Substitutions in an antibody Fv against RidA

The site posed a problem of mixed chemistry: an arginine-rich loop lay beside a helical surface where acidic and aromatic side chains sat close together. A binder had to cover the rings while accommodating both kinds of charge. The target was the enamine deaminase RidA from Alphaproteobacteria. All structures and effects on binding here are estimates from a structure prediction model, not measurements.

Target: MKQDFSRHEIDAPDAPRTTHRRYSQGIEIRNVSRTLYISGQIPVEADGARPSDFKAQARLAWRNVERQLAAAGMSLDDLVKVTVFLASYEYRDENAEVRFEIMGDRMVALSTVIAGPYDPAWLIEIEAIAAA

Starting Fv: VH: EVQLQESGPSLVKPSQTLSLTCSVTGDSSKSDLGSWIRKFPGNKLEYMGYIFFKVDRYYHPSLKSRISITRDTSKNQYYLQLNSVTTEDTATYYCARLFLRYWGQGTSVTVSS VL: DIVLTQSPATLSVTPGDSVSLSCRASQSIYLDLHWYQQKSHESPRLLIKYVKFRLSGIPSRFSGSGSGTDFTLSINSVETEDFGMYFCQQDNIELYTFGGGTKLEIK

Co-folded model of the target and the binder:
Amino acid sequence: MKQDFSRHEIDAPDAPRTTHRRYSQGIEIRNVSRTLYISGQIPVEADGARPSDFKAQARLAWRNVERQLAAAGMSLDDLVKVTVFLASYEYRDENAEVRFEIMGDRMVALSTVIAGPYDPAWLIEIEAIAAA
Amino acid sequence: EVQLQESGPSLVKPSQTLSLTCSVTGDSSKSDLGSWIRKFPGNKLEYMGYIFFKVDRYYHPSLKSRISITRDTSKNQYYLQLNSVTTEDTATYYCARLFLRYWGQGTSVTVSS
Amino acid sequence: DIVLTQSPATLSVTPGDSVSLSCRASQSIYLDLHWYQQKSHESPRLLIKYVKFRLSGIPSRFSGSGSGTDFTLSINSVETEDFGMYFCQQDNIELYTFGGGTKLEIK
């Protein structure tokens, strides 16, 4: 018999704590019936259009994450892990700002890595894991 | 464009509570970090603390027993309350947002009898 | 707490001079060092984030360098509007801390 899906924030008391970047140190999930792995979403429309501005690129990459979620019948509420690849350290604050705007009060496990995306014109790339 | 404005009394008596308001306009973020900073005579800056979405409040350890930072999202305002002030709390008080990118103009507060 | 030590406390220069302002951290803060300018009766103005990245509208005569514990703000050919206080600030470790400032003044 299937038990109900649940998720729990994990925050070890003897490990470093987040202070102002709003994410969970860990997300535990239990009784998962399905898992969605989302490949790195790039800041490009289906027709190839790409904004030049970082925040516009970040919003588009997140929209592409939402599009993949919707195709699987999921939403941002189902995200458990997000990894963000930034082209440069200079975008760190704007990256957080866009994530706050889109995710609201939702908490995920998060990694942000300074590692140029595949194409140097892409300032950001977002991969994610969702579960229900 | 984010704009911030501090308001409150310019003179407070020792042992009273200092209460300041930061009013925010032009902010498209619904859940952003609201910070308070003060500058003492002699140009020393001190980060006092922040309020962040949910229960994330963080205060400078030296102020923790007498500081409170709160918000009213319906008014797009953040508040500083500093209890039991002394002359050492005389400073210019600033509110700031977005990782200290946007600052208010500052409000000068004197603690004196 | 991280202590940020700025030196010199005061720099007296003539417009056109080039200057360097030092900020040293008591322990490594990697690249999480930012520079502010504050003129009399104004709020702090963010000049440079993460050591070397100038904000939009900041003149190219301002540049930053360093990593770890030793950081420098350079002003190439100081202009009259550049006089004022300069602060470094870190956000690598929990609470933000500020340096004591360098006053840039006319000789």
């Amino acid at each position: 018999m299937k038990q109900d899906f649940s998720r729990h924030e994990i925050d070890a008391p003897d490990a470093p704590r987040t202070t102002h970047r709003r994410y969970s140190q860990g997300i535990e999930i239990r009784n998962v019936s399905r898992t969605l792995y989302i490949s790195g979403q790039i800041p490009v429309e289906a027709d190839g259009a790409r904004p030049s501005d970082f925040k516009a690129q970040a919003r588009l990459a997140w929209r592409n994450v939402e599009r993949q979620l919707a195709a699987a019948g999921m939403s941002l509420d189902d995200l458990v892990k997000v990894t963000v690849f930034l082209a440069s350290y200079e975008y760190r604050d704007e990256n957080a700002e866009v994530r706050f705007e889109i995710m609201g009060d939702r908490m995920v496990a998060l990694s942000t890595v300074i590692a140029g995306p595949y194409d140097p014109a892409w300032l950001i790339e977002i991969e994610a894991i969702a579960a229900a | 464009e984010v704009q911030l404005q501090e308001s409150g009394p310019s003179l407070v008596k020792p042992s009273q509570t200092l209460s300041l308001t930061c009013s925010v306009t032009g902010d498209s973020s619904k859940s952003d970090l609201g910070s308070w900073i003060r500058k003492f005579p002699g140009n020393k800056l001190e980060y006092m603390g922040y309020i962040f979405f949910k229960v994330d409040r963080y205060y400078h350890p030296s102020l923790k027993s007498r500081i409170s930072i709160t918000r009213d999202t319906s008014k797009n305002q953040y508040y500083l309350q500093l209890n039991s002030v002394t002359t050492e709390d005389t400073a210019t008080y600033y509110c700031a947002r977005l990782f200290l990118r946007y600052w208010g103009q500052g409000t000068s507060v004197t603690v004196s009898s | 707490d991280i202590v940020l030590t700025q030196s010199p406390a005061t720099l007296s220069v003539t417009p056109g001079d080039s200057v360097s302002l030092s900020c040293r951290a008591s322990q490594s803060i990697y690249l999480d060092l930012h520079w502010y300018q504050q003129k009399s009766h104004e709020s702090p103005r963010l000049l440079i984030k993460y050591v070397k990245f100038r904000l939009s509208g900041i003149p190219s005569r301002f540049s930053g360098s360093g990593s770890g514990t030793d950081f420098t703000l350079s002003i190439n050919s100081v202009e009259t509007e550049d006089f004022g206080m300069y602060f470094c600030q870190q956000d690598n470790i929990e609470l933000y801390t500020f340096g004591g400032g360098t006053k840039l003044e006319i000789k």

Binder residues are marked HC (heavy chain) or LC (light chain), and unmarked residues are the target's. Numbering is sequential along each chain.

1. The first mutant combined F to Y at HC position 52 with D to Y at LC position 32, and was predicted to be severely damaging. HC F52 (CDR-H2) had rested against R22 and F100, while LC D32 (CDR-L1) had hydrogen-bonded to Y89 and paired with R92. No reliable complex emerged. Losing the salt bridge was a plausible cause, though either substitution could have contributed.

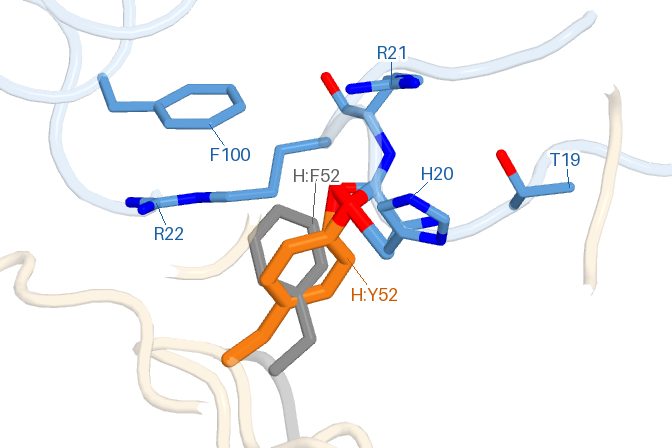
F to Y at HC position 52 near H20, R22 and F100, with the old side chain gray, the new one orange and target residues blue. Only one of the repeated predictions is pictured each time, with dashes for its possible hydrogen bonds; the text follows the consensus of the predictions, so the two can differ.

2. With S to I at HC position 31 and F to R at HC position 99, binding became far less likely, by the model. HC S31 had only grazed R22 and F100, but HC F99 (CDR-H3) had nestled among H20, R21, D93, A96 and F100. The mutant's placement was uncertain; burying a charge there may have been costly.

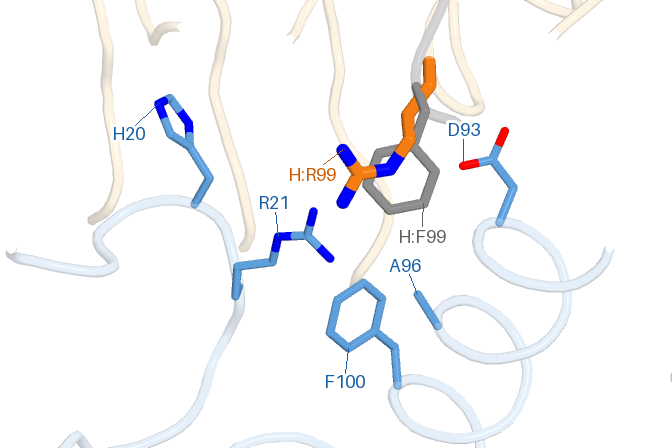
F to R at HC position 99, with H20, R21, D93, A96 and F100.

3. F to V at HC position 53 was predicted to be tolerated. The CDR-H2 ring had lain against R22 and D105, and valine kept no lasting contact, suggesting that the ring contributed little. The starting design remained the running best.

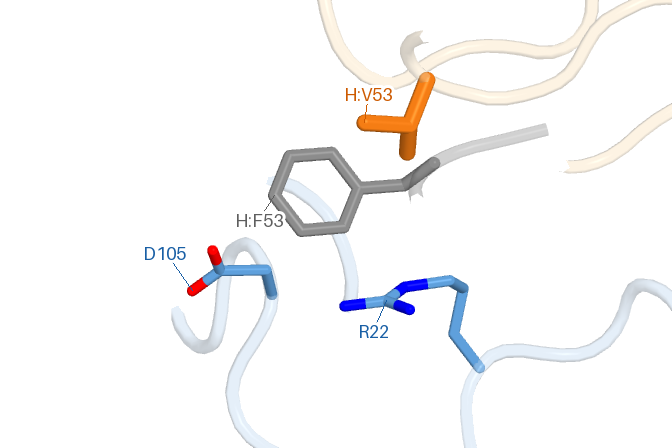
F to V at HC position 53, with R22 and D105.

4. L to F at HC position 33, together with Y to F at LC position 96, left predicted binding about unchanged. HC position 33 exchanged H20 for F100, LC position 96 settled more closely against H20, and LC F53 reached Y89. These contacts brought no net benefit, and neither substitution was kept.

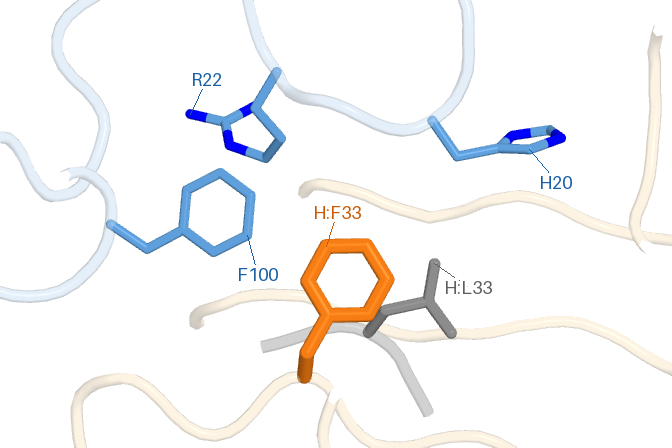
L to F at HC position 33, with H20, R22 and F100.

5. The model judged L to F at HC position 33 plus F to W at HC position 99 damaging. The original residues had both touched H20, and the mutant could not be placed reliably. Since HC F33 had been tolerated in another pairing, suspicion fell on the tryptophan or on crowding between the two larger side chains.

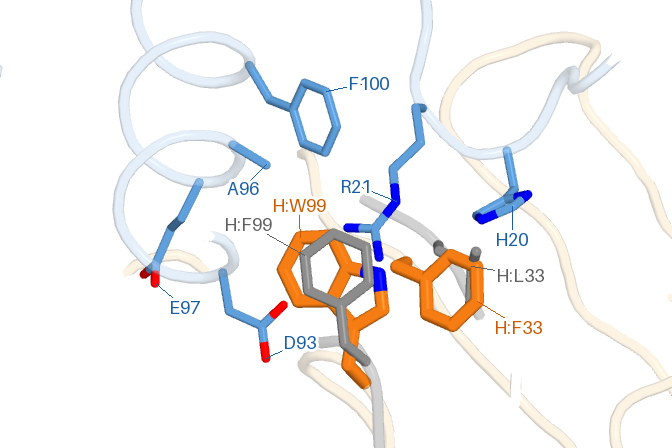
F to W at HC position 99 and L to F at HC position 33, with H20, D93, A96 and F100.

6. A mutant carrying D to Q at LC position 32 and Y to K at LC position 50 was much less likely to bind, by the model. LC Y50 (CDR-L2) had hydrogen-bonded to R21 and D93 and leaned on Y89, R92 and D93. That ring and the acid facing R92 disappeared together, which probably explained the lack of a dependable pose.

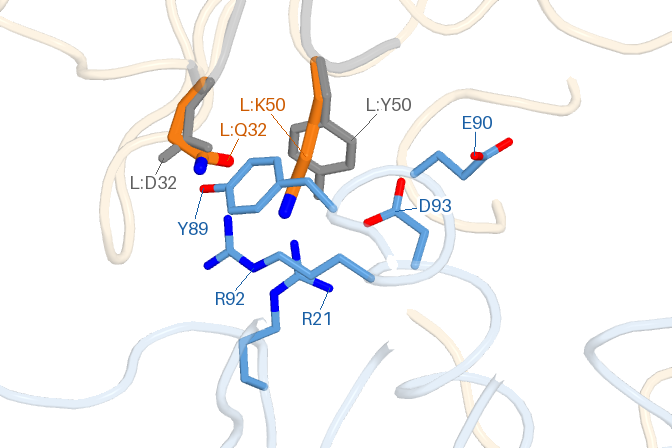
Y to K at LC position 50 and D to Q at LC position 32, overlaid on the earlier pose with R21, Y89, R92 and D93.

7. Y to R at HC position 50 with F to S at HC position 99 was predicted to be very damaging. HC Y50 (CDR-H2) had covered T19 and H20, and serine could hardly fill the space left by HC F99. With both rings gone, the model found no convincing arrangement.

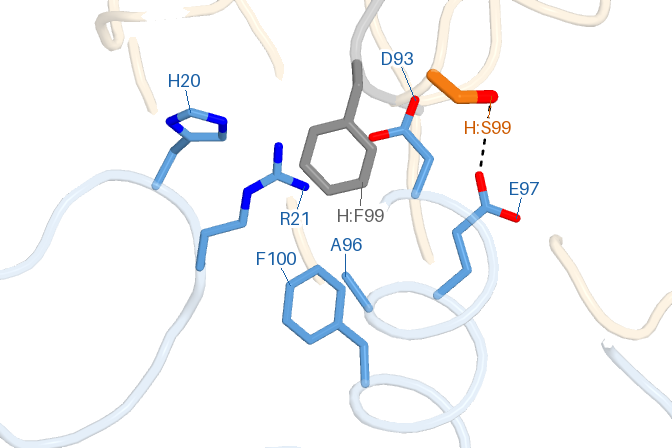
F to S at HC position 99, with H20, R21, D93, A96 and F100.

8. K to R at HC position 54 and L to S at HC position 98 were jointly predicted to be advantageous. Neither side chain at HC position 54 held a persistent contact. In CDR-H3, leucine had pressed against E97, which serine merely brushed, so removing a hydrophobic group beside an acid may have helped. HC L33 also reached F100, although LC D91 drew near the like-charged D93. This became the running best.

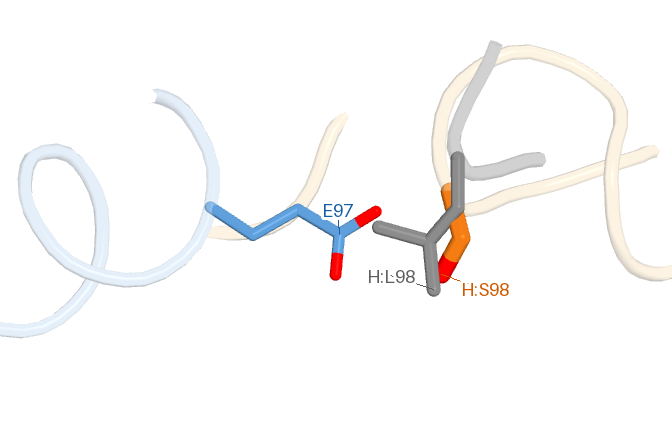
L to S at HC position 98, with E97.

9. Y to W at LC position 96 made binding more likely, by the model. Both rings at this CDR-L3 position lay against H20, but HC Y50 now hydrogen-bonded to that histidine, while HC L33 lost F100. The broader indole may have positioned H20 better. The substitution was carried forward.

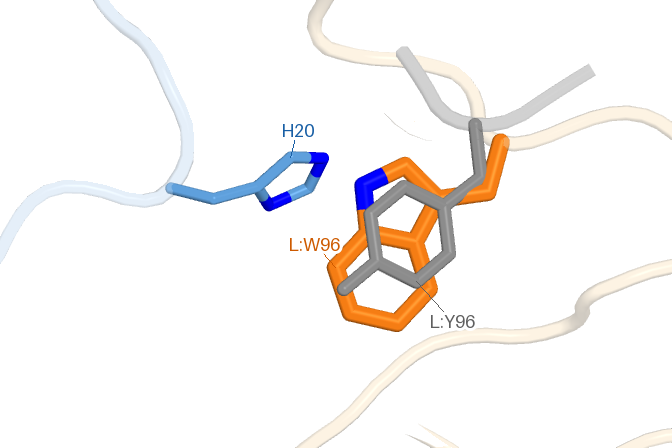
Y to W at LC position 96, with H20.

10. For F to Q at HC position 52 with F to L at HC position 99, the prediction was severe damage. In the running best, HC F52 met R22, F100 and G104, and HC F99 met D93, A96, E97 and F100. The mutant's pose was unresolved, perhaps because F100 had lost both aromatic partners.

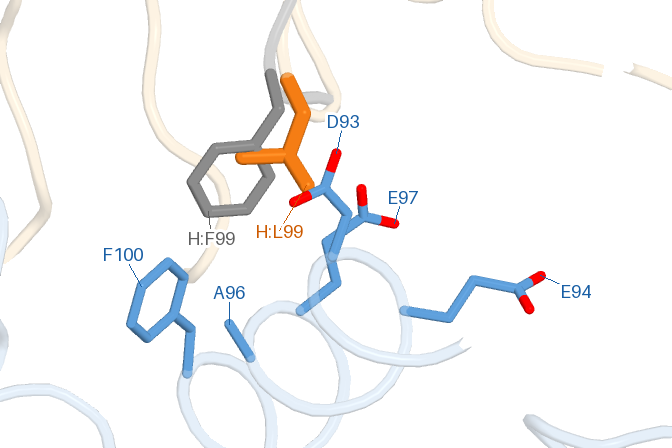
F to L at HC position 99, overlaid on the earlier pose with D93, A96, E97 and F100.

11. F to W at HC position 52 and F to K at HC position 99 gave a mutant far less likely to bind, by the model. No trustworthy complex formed. The same two rings around F100 had been replaced, now by extra bulk and a charge, and their separate effects remained unknown.

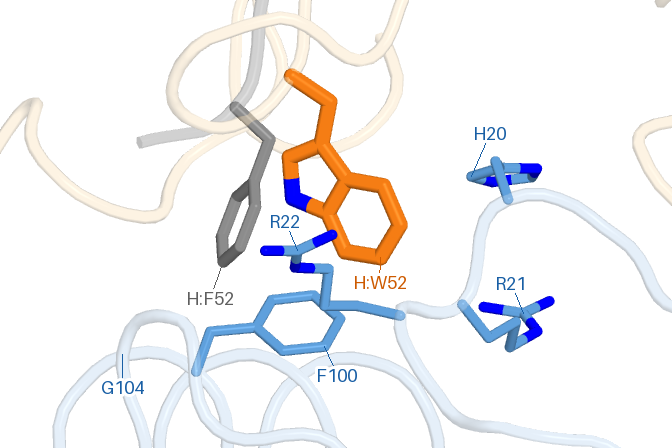
F to W at HC position 52, with R22, F100 and G104.

12. D to K at HC position 32 was predicted to be damaging. The CDR-H1 aspartate had no regular partner, whereas lysine approached the target's K55. Repulsion presumably outweighed a new hydrogen bond from HC S98 to E97.

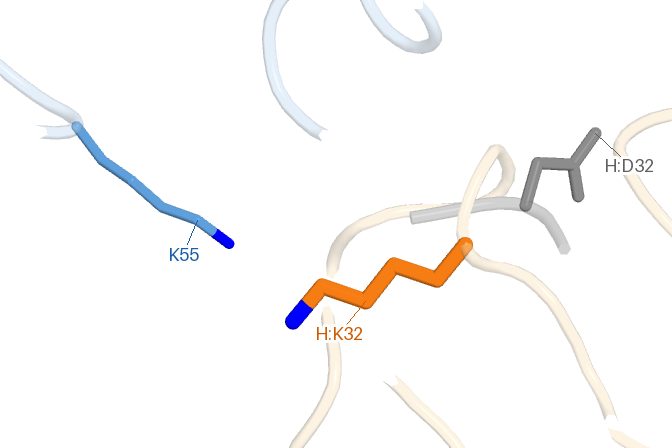
D to K at HC position 32, with the target's K55.

13. L to I at LC position 95 was tolerated, by the model. Neither isomer engaged the target consistently from this CDR-L3 position, and leucine was retained.

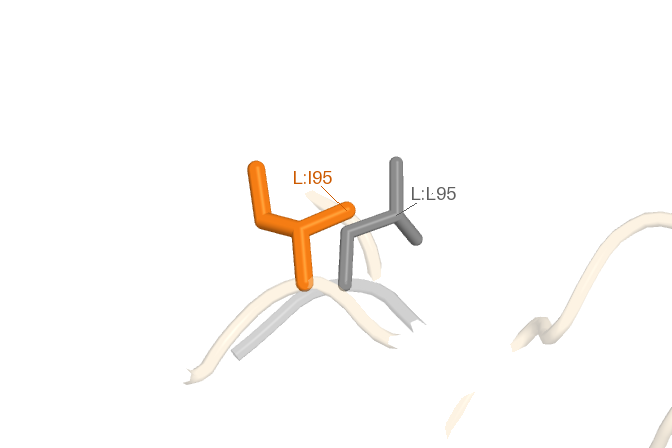
L to I at LC position 95, with no target residue near enough to draw.

14. Pairing F to L at HC position 53 with E to D at LC position 94 was predicted to be advantageous. Leucine preserved the ring's contacts with G104 and D105. The CDR-L3 aspartate kept the backbone hydrogen bond to H20, added a backbone-to-backbone bond with T18 and rested against R17. The shorter acid may have let the loops approach, though it was not tested alone. Both entered the running best.

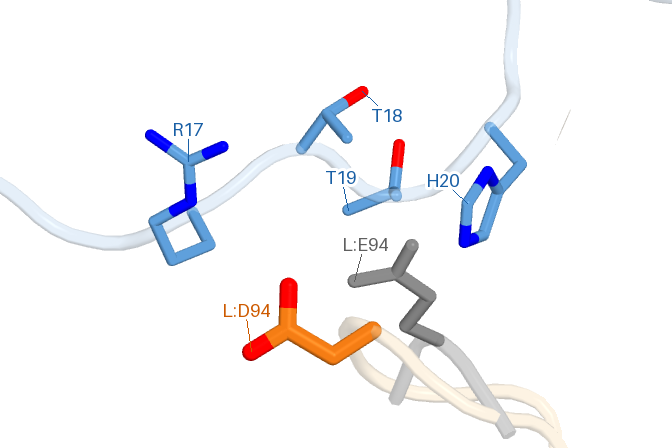
E to D at LC position 94, with R17, T18, T19 and H20.

15. Binding was less likely, by the model, after S to N at HC position 29 and Y to L at HC position 50. The former gave up a faint contact with E101. Leucine still touched H20 but could not hydrogen-bond to it, which seemed the likelier cause.

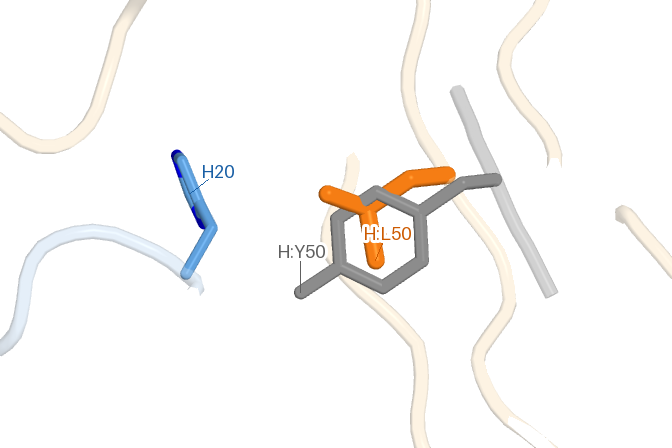
Y to L at HC position 50, with H20.

16. Y to R at LC position 50 with F to L at LC position 53 was predicted to be strongly damaging. LC Y50 had hydrogen-bonded to R21, R92 and D93, and both CDR-L2 rings had lain against Y89, with LC F53 also touching E90. The mutant had no credible placement. Like the earlier lysine, arginine may have been repelled by R21 and R92.

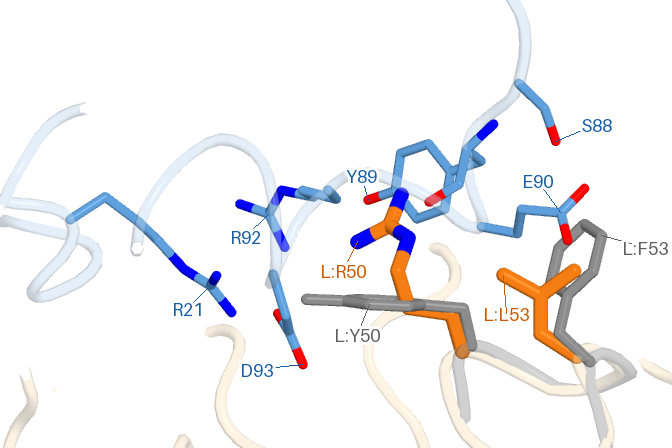
Y to R at LC position 50 and F to L at LC position 53, overlaid on the earlier pose with R21, Y89, R92 and D93.

17. K to Y at LC position 49 and D to W at LC position 94 made binding much less likely, by the model. The framework lysine had formed a salt bridge with D93, and the aspartate had fitted against R17, T18 and H20. The pose became uncertain, possibly through both lost charge pairing and crowding.

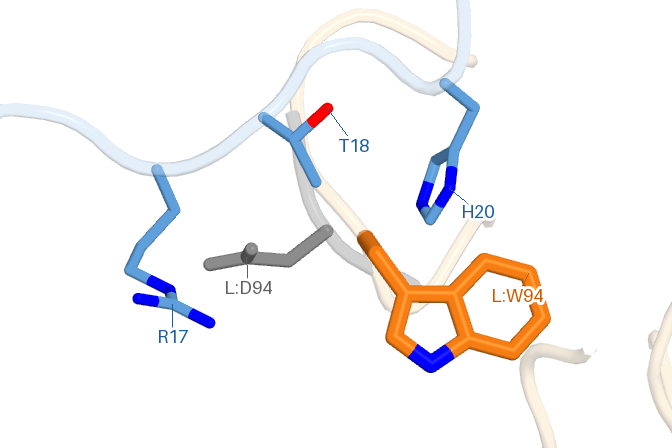
D to W at LC position 94, overlaid on the earlier pose with R17, T18 and H20.

The overall best was mutant 14, which carried HC L53, HC R54, HC S98, LC D94 and LC W96. It had a confidently modelled interface and was predicted to be far more likely to bind than the start.

Final Fv: VH: EVQLQESGPSLVKPSQTLSLTCSVTGDSSKSDLGSWIRKFPGNKLEYMGYIFLRVDRYYHPSLKSRISITRDTSKNQYYLQLNSVTTEDTATYYCARSFLRYWGQGTSVTVSS VL: DIVLTQSPATLSVTPGDSVSLSCRASQSIYLDLHWYQQKSHESPRLLIKYVKFRLSGIPSRFSGSGSGTDFTLSINSVETEDFGMYFCQQDNIDLWTFGGGTKLEIK

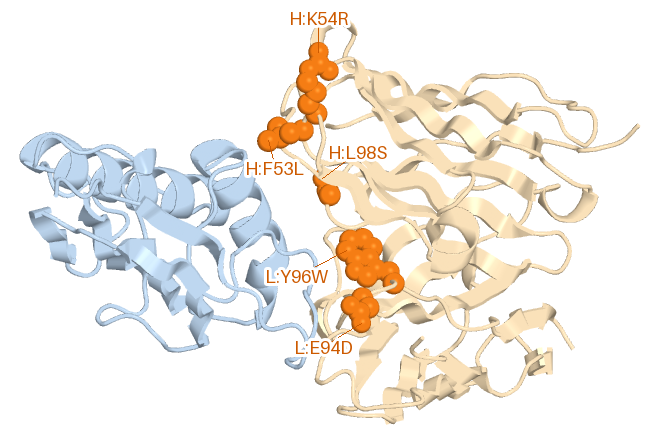
The final complex, with the target pale blue, the binder pale orange and side chains differing from the start as orange spheres.

The predictions favored aromatic cover for F100 and its surroundings, from HC F99 and HC F52. Every mutant replacing either did worse, although each carried a second substitution. At H20 they favored a broad ring, LC W96, and a hydrogen-bonding one, HC Y50. The short acid LC D94 suited the loop backbone nearby.

Around Y89, the preferred designs kept LC Y50 and complementary charges: LC D32 for R92, LC D91 for R21 and LC K49 for D93. HC position 53 did not need a ring, and serine was acceptable beside E97. The predictions argued against stripping the central aromatics, breaking the salt bridges, or placing positive charge at LC position 50 or near the target's K55.